Q: The target is a bacterial protein tyrosine phosphatase, with this sequence: MKKVLILCTGNSCRSQMADGWLNHLTSSDEVEVYSAGTHPEKVNPYAIKVMRKYGIDISENTSNNVLEYKDVNFDYVITVCDSAKELCPVFPSSNVLHESFPDPAKARGKEEELIKIYSKVCKSLKIYIEQFVKKYLS

The starting minibinder has this sequence: SEEEKYREEKEEESGDLVFKLYDSLDEMKEAVKKGDIKRAKIVKKEIERLIKEFEKFMKTVREEELKEAKKIFRKFMKKFEKAVKKIQ

A model of the two together, with the target as the first chain:
């Protein structure tokens, strides 16, 4: 059983979409997926909408504070935004990985335009998580 | 590569249809929640049209893409059927 933590600031968009991809691409019998942030927020509605395109439902996910997991021994900790890199010392025994992704929540515009922006980030996260699974979990 | 472009195009086409299916399902559920059964039935008919469109799409894809499309479709159909029961 491998334990993987995905970190972002708000745990509402990027880390939630990455959480959804990792669960989709792995078996819950082999990989336990966690996600958290320093300032947890609600799961972003546009993140939910774009993940649905792939048949992945993250609407019931919770947004969690990273400190809830301080006593968990993670095999991997993945930070997906630059500010989350400062959380590495919280998990000193974990293999820490980092890949920065744009914050889609900064976007403004019509729903159609926002869905395109969130979809682009979602696809980038998909590619990254696929590579992670292939390299570290296979 | 041509293979990657094909997969990307079919994934995008699938995603657009699935987005419309779920967006319409959310609308139907909201109408039911508000007690607007007439609106819920109108949206149900639109979902049925989108289901036929997705079934047509599935006939255009190769076996590998079809397997994933069927999985997504089955998940949606379970949710749709459950929601339809609440109209009555």

A: All structures and binding effects here are computed rather than measured, so they may be mistaken.

Q: Tyr22, on the binder's first helix, rests against target Arg52. How would you characterise the effect of Y22K?

A: Predicted binding is impaired, and the variant has no reliable placement on the target. Lysine probably costs the packing of a flat ring while bringing a positive charge close to the positive arginine. The starting sequence remains the working design.

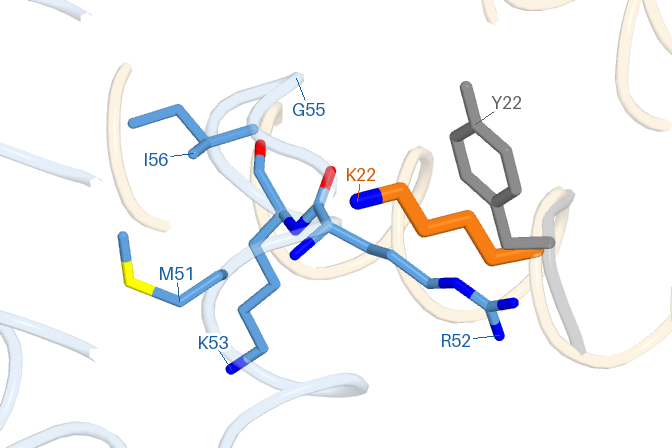
Y22K is laid onto the earlier pose, with the old side chain gray, the new one orange and target residues, including Arg52 and Gly55, blue. Throughout, dashed lines are the polar contacts of just the one model drawn; the text follows the consensus of the predictions, so the two can differ.

Q: Y22T replaces that same ring beside target Arg52 with a small, neutral side chain. Is it an improvement or a regression?

A: A predicted regression, again without a dependable pose. Threonine adds no charge, so the simplest explanation for both variants is the loss of tyrosine's broad aromatic surface.

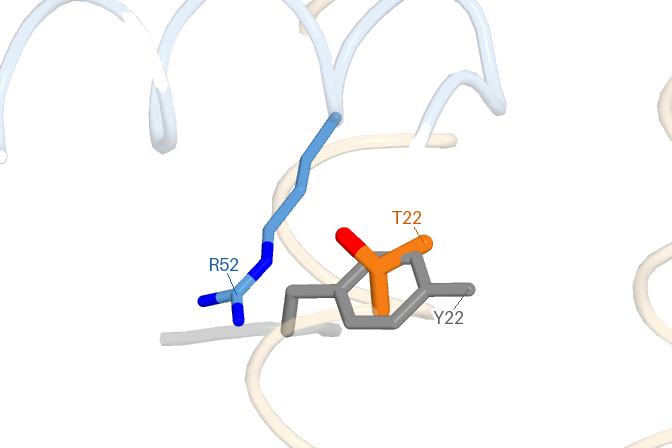
Y22T is shown with target Arg52.

Q: One turn along, binder Asp26 forms a salt bridge with target Arg52. True or false: D26Y alters binding very little.

A: False; modelled binding deteriorates, and the binder's position becomes uncertain. Tyrosine can stack against arginine, but here it apparently cannot substitute for a negative charge.

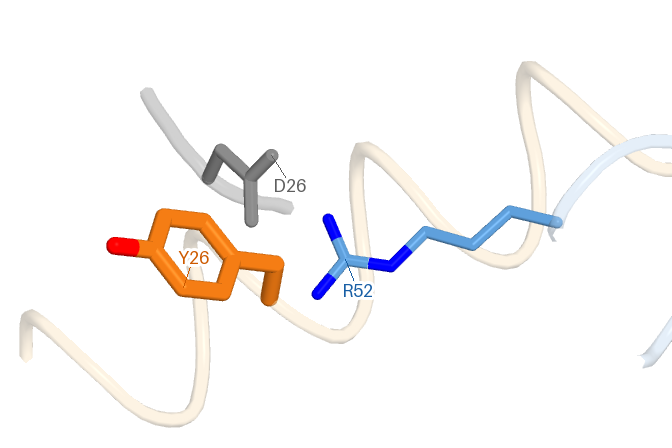
D26Y is shown with target Arg52.

Q: Val18, also on the binder's first helix, lies against target Lys53. Is V18M harmful or helpful?

A: Helpful, according to the prediction, so V18M enters the working design. The pose shifts and Met18 settles against target Gly55. Binder Tyr22 gains contact with target Gly55 and Asp57, and binder Lys29 pairs with target Glu60. In exchange, binder Glu11, Glu12 and Phe19 lose their respective contacts with target Tyr54, Lys123 and Ile115. Flexible methionine may fit well over the backbone that glycine leaves exposed, though the benefit could come from the wider rearrangement.

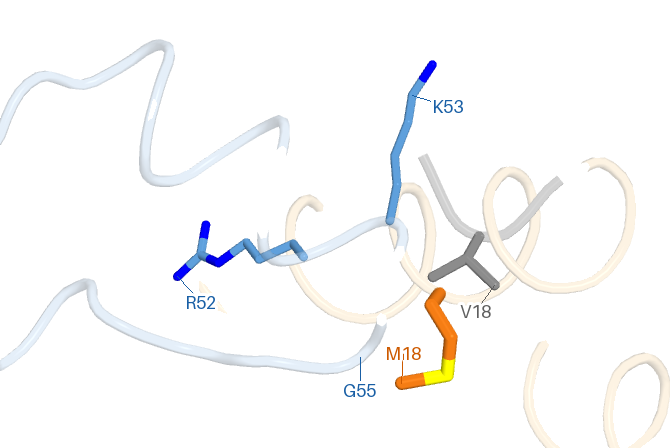
V18M is shown with target Arg52, Lys53 and Gly55.

Q: Binder Tyr22 now touches target Arg52, Gly55 and Asp57. Which direction does binding move with Y22E?

A: Sharply downward in the model, with no trustworthy pose. Glutamate could in principle pair with the arginine, but it removes the ring and may be repelled by target Asp57. Positive, neutral and negative replacements all fall short, which points to the ring itself.

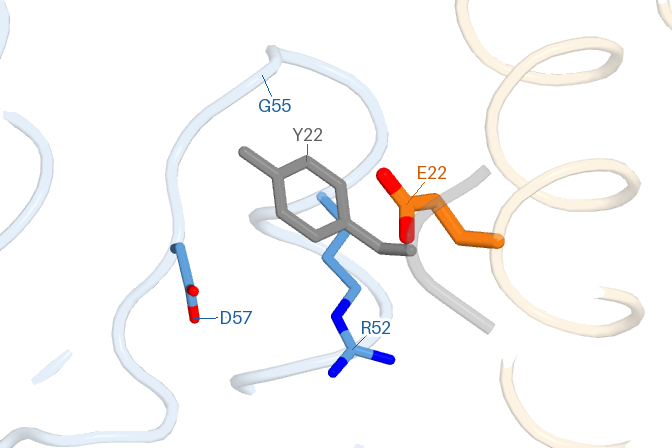
Y22E is shown with target Arg52, Gly55 and Asp57.

Q: On the binder's third helix, Lys79 leans on target Asp57 and forms a salt bridge with it. If the binder carried K79H, would binding get stronger?

A: No, it is expected to weaken. His79 only grazes Asp57. Binder Met18 picks up target Lys53, but binder Tyr22 loses target Gly55 and Asp57, and binder Lys29 loses target Glu60. Shorter and mostly uncharged, histidine is probably a poor partner for the aspartate.

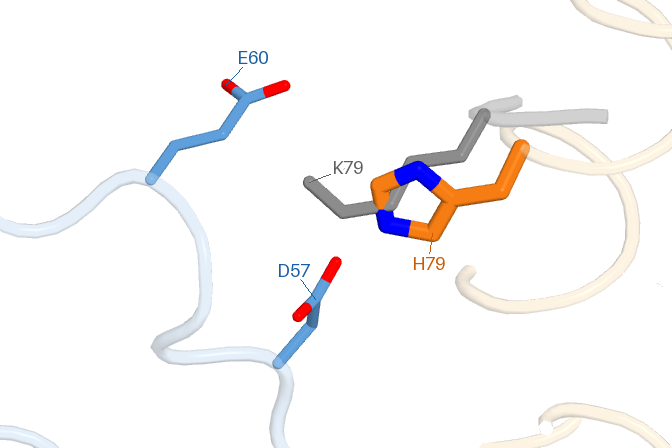
K79H is shown with target Asp57 and Glu60.

Q: Binder Lys71, on the same helix, lies against target His24 and hydrogen-bonds to its backbone. How would you describe the outcome of K71Q?

A: Computed binding is impaired. Gln71 hardly reaches His24, binder Tyr22 leaves target Gly55, and the bridge from binder Lys29 to target Glu60 disappears. Glutamine can donate a hydrogen bond, but may be too short to make this one.

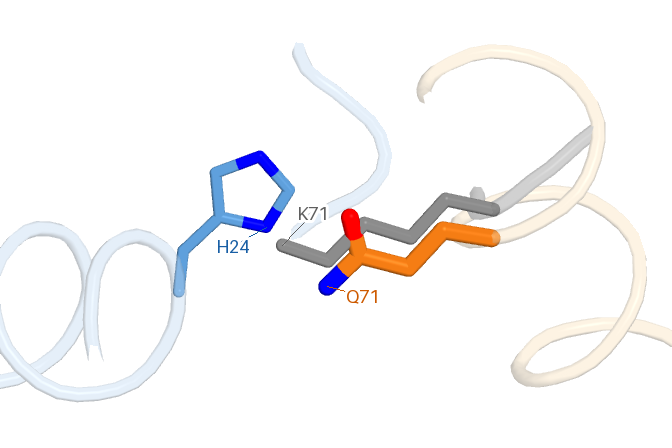
K71Q is shown with target His24.

Q: K71E reverses the charge of that lysine at target His24. Does it improve on the working design or fall behind?

A: It falls behind in predicted binding. Glu71 makes no lasting target contact. Binder Glu11 and Ile72 gain target Tyr54, and binder Met18 moves from target Gly55 to Lys53, while binder Phe19 and Tyr22 lose target Lys49 and Gly55, respectively. Glutamate cannot donate a hydrogen bond to a backbone carbonyl, so it likely releases the same anchor as glutamine.

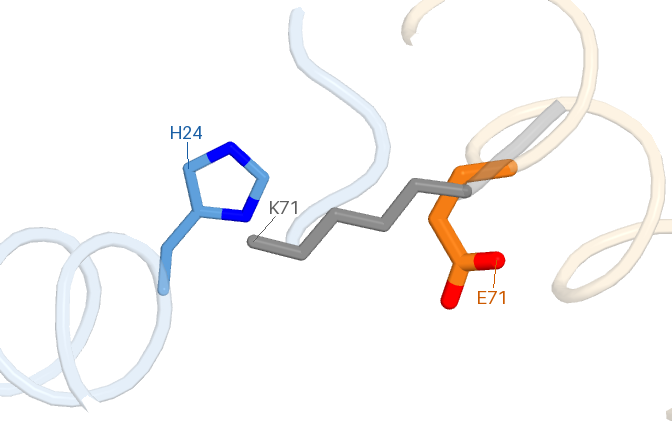
K71E is shown with target His24.

Q: Gly15, on the binder's first helix, just brushes target Lys53. True or false: G15D makes little difference to binding.

A: False; predicted binding deteriorates severely, and no clear pose emerges. An acid near lysine sounds attractive, but there may be no room for a side chain here.

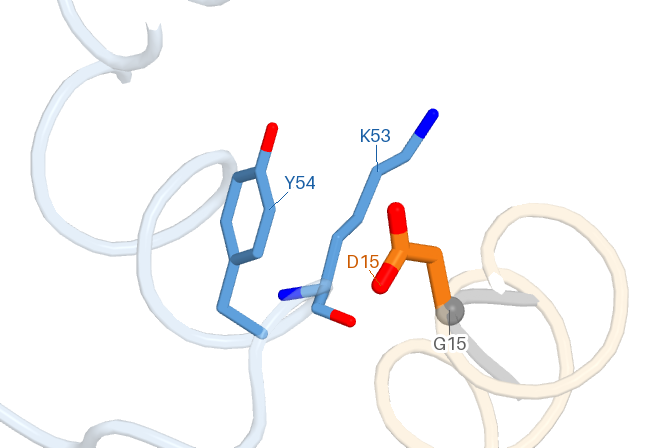
G15D is laid onto the earlier pose beside target Lys53 and Tyr54.

Q: G15T puts an uncharged residue at that same light contact with target Lys53. Harmful or helpful?

A: Very harmful, the model suggests, and the binder again lacks a reliable placement. Glycine's slight contact does not explain so large a loss, but similar results with charged and neutral replacements suggest crowding.

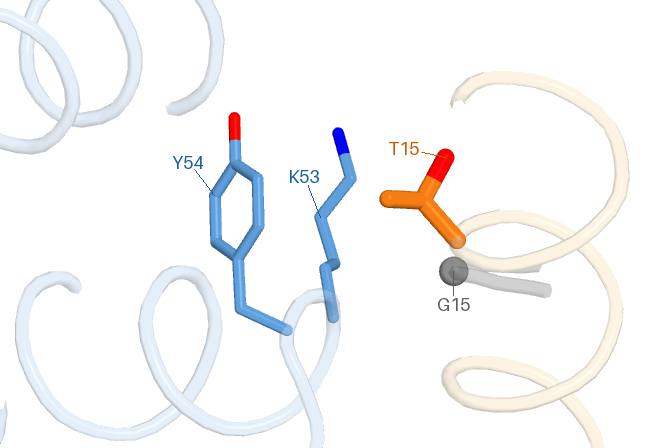
G15T is shown with target Lys53 and Tyr54.

Q: Back at binder Lys79, which touches and pairs with target Asp57, which way does K79F move binding?

A: Steeply downward by prediction, leaving the pose unresolved. Phenylalanine offers a bulky, nonpolar ring to a carboxylate. As with histidine, losing the charge pair is the likely cost.

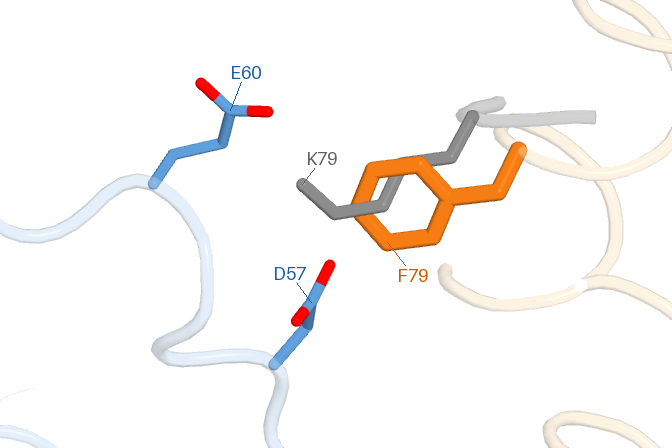
K79F is shown with target Asp57 and Glu60.

Q: Binder Asp26 still pairs with target Arg52. Would D26L strengthen binding?

A: No, computed binding weakens greatly, with no convincing pose. Leucine is closer to aspartate in size than tyrosine is, so the two results together implicate the missing charge more than bulk.

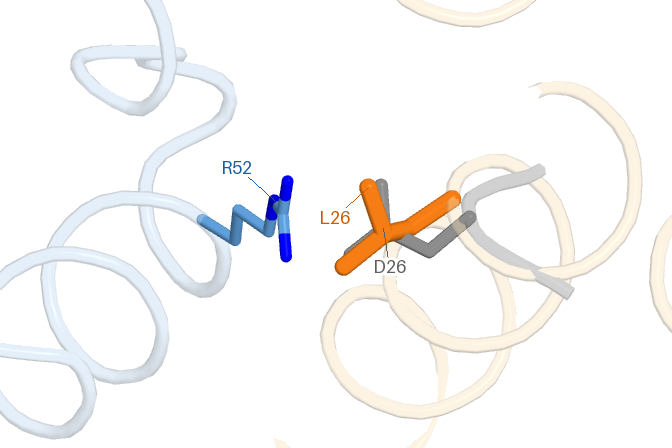
D26L is shown with target Arg52.

Q: Phe19, on the binder's first helix, sits against target Lys49 and Lys53. How would you characterise F19V?

A: Predicted binding is greatly improved, and the working design becomes V18M/F19V. Val19 nestles against target Arg52 and Lys53, and binder Asp23 gains a salt bridge with that arginine. The compact hydrophobic side chain may fit better against the carbon stems of these basic residues, letting the nearby acid engage.

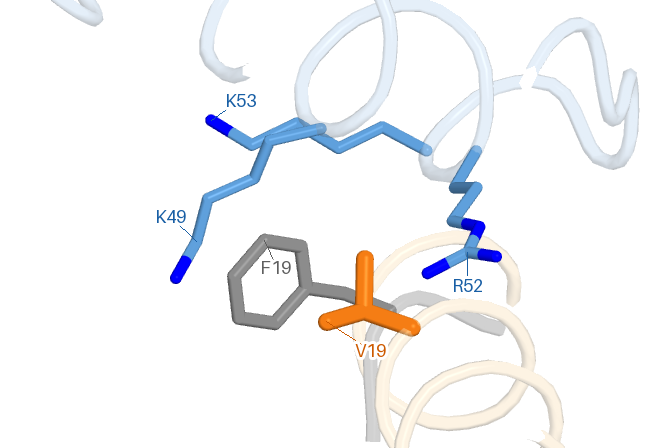
F19V is shown with target Lys49, Arg52 and Lys53.

Q: Ile72, on the binder's third helix, covers target Gly55. Is I72K an improvement or a regression?

A: A large regression in the model. Lys72 still touches Gly55 and adds target Tyr54, so the contacts alone do not explain it. One possibility is the cost of partly burying a charge where a nonpolar residue fits.

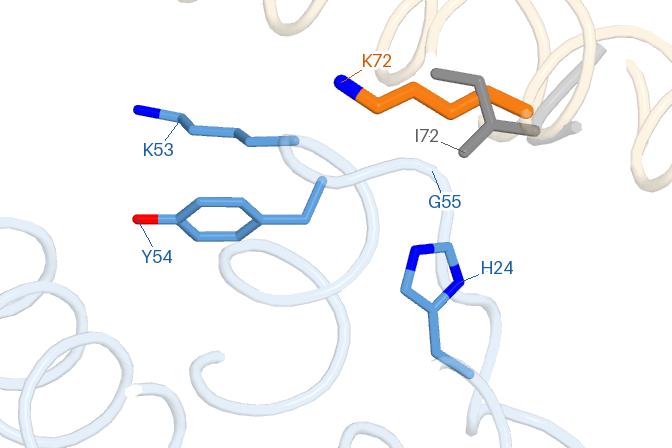
I72K is shown with target His24, Lys53, Tyr54 and Gly55.

Q: Asp23, on the binder's first helix, now pairs with target Arg52. True or false: D23E leaves binding much as it is.

A: False; predicted binding improves, making the working design V18M/F19V/D23E. Glu23 bridges to target Lys49 instead, while binder Lys79 loses its packing against target Asp57 but keeps the salt bridge. The extra reach may give each acid its own partner, since binder Asp26 already serves target Arg52.

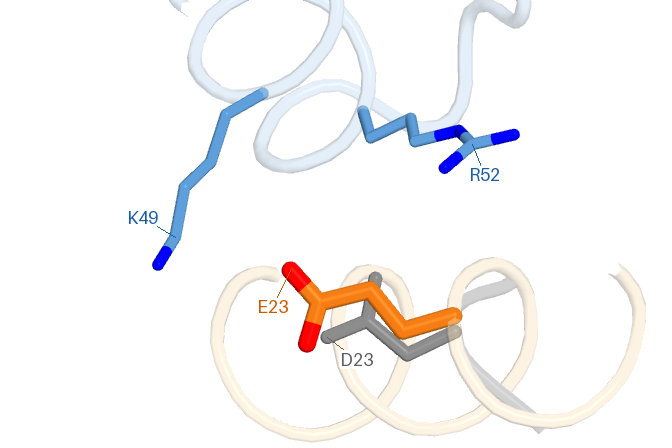
D23E is shown with target Lys49 and Arg52.

Q: With binder Lys79 holding only that salt bridge to target Asp57, where does K79E take binding?

A: Far downward, as computed, and no pose is dependable. The change probably turns attraction into repulsion, consistent with the other losses of positive charge at this position.

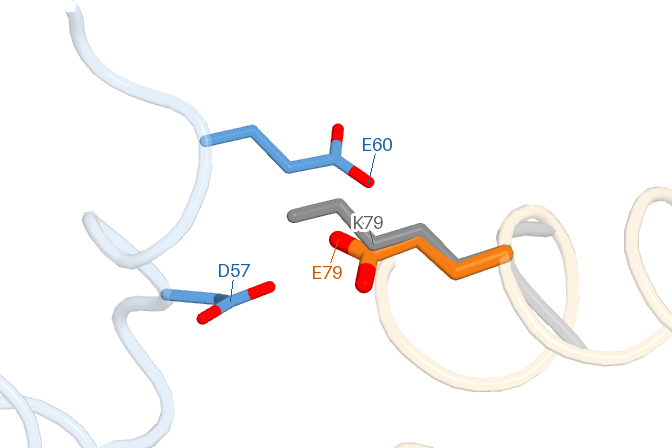
K79E is laid onto the earlier pose beside target Asp57 and Glu60.

Q: Binder Glu23 pairs with target Lys49. If the binder carried E23L, would it bind more strongly?

A: No, it is predicted to bind more weakly. Leu23 merely skims target Arg52, and the salt bridge is gone. So little nonpolar contact seems unable to repay the lost charge pair, and Glu23 stays.

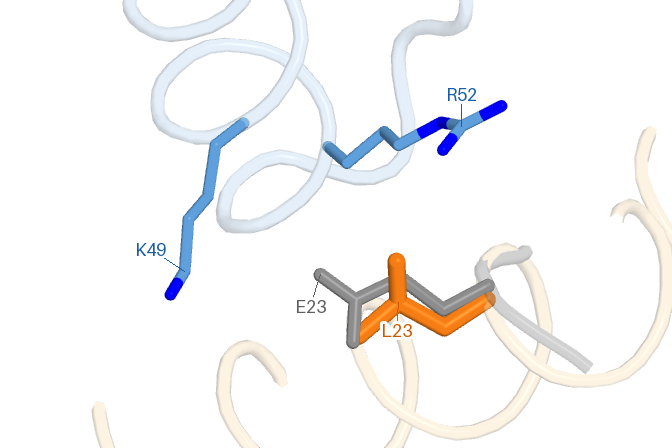
E23L is shown with target Lys49 and Arg52.

Q: Lys75, on the binder's third helix, makes only glancing contact with target His24. Is K75H harmful or helpful?

A: Neither, apparently; modelled binding stays about the same. His75 has no persistent target contact, suggesting that this position contributes little in the current pose. The working design keeps lysine.

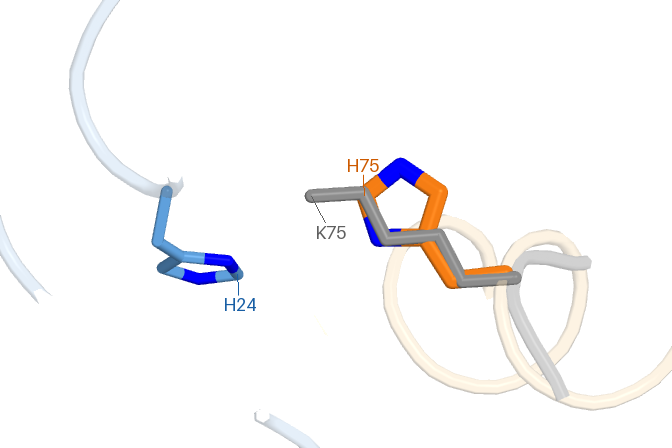
K75H is shown with target His24.

Q: K79R puts arginine in place of the binder lysine that pairs with target Asp57. How would you characterise the outcome?

A: Predicted binding is essentially unchanged. Arg79 keeps the salt bridge, rests against Asp57 and hydrogen-bonds to its backbone. These additions bring no clear benefit, which suggests that positive charge is the main requirement. Lys79 stays.

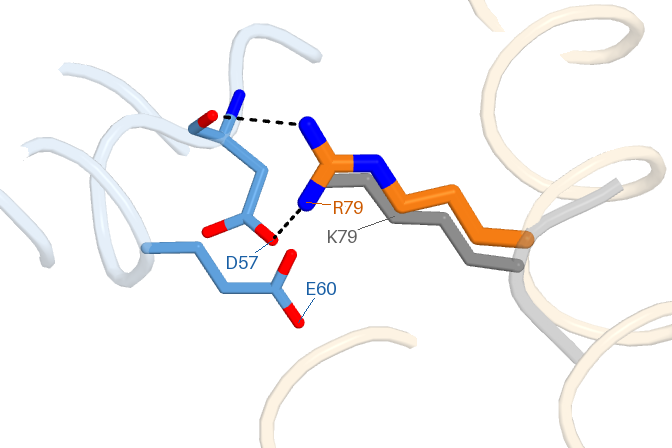
K79R is shown with target Asp57 and Glu60.

Q: Which design comes out best overall?

A: V18M/F19V/D23E, which has a confidently modelled interface and is predicted to bind far better than the start. Its sequence is: SEEEKYREEKEEESGDLMVKLYESLDEMKEAVKKGDIKRAKIVKKEIERLIKEFEKFMKTVREEELKEAKKIFRKFMKKFEKAVKKIQ

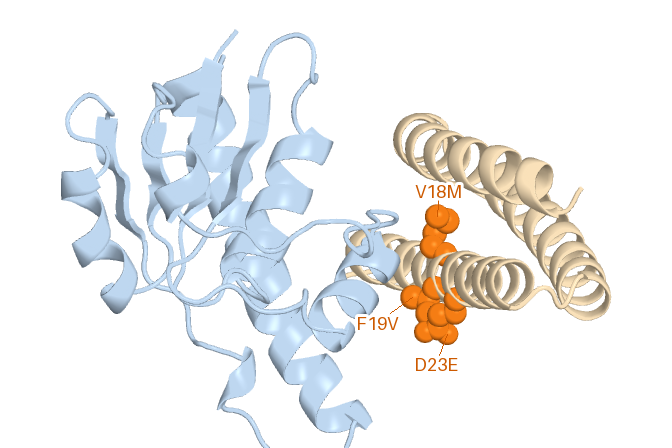
The whole final complex is shown with the target pale blue, the binder pale orange and the side chains changed by V18M/F19V/D23E as orange spheres.

Q: What does this target want from a binder?

A: The predictions favor a close-fitting, largely nonpolar centre on the binder's first and third helices. Met18 and Ile72 cover target Gly55, compact Val19 fits against target Lys49, Arg52 and Lys53, and the aromatic ring of binder Tyr22 spans target Arg52 and Asp57.

Around that centre, they favor complementary charges. Binder Glu23 and Asp26 supply acids for target Lys49 and Arg52, with the longer acid preferred at position 23. Binder position 79 suits lysine or arginine opposite target Asp57, and binder Lys71 reaches the backbone of target His24. Binder Lys29 also pairs with target Glu60, and binder Glu68 hydrogen-bonds to target His24, though no variant tests either directly.

On the binder, the predictions argue against enlarging Gly15, keeping a bulky ring at 19, removing the ring at 22, putting lysine at 72, or giving up the charges at 23, 26, 71 and 79. They appear to reward suitable size and charge more than extra contacts alone.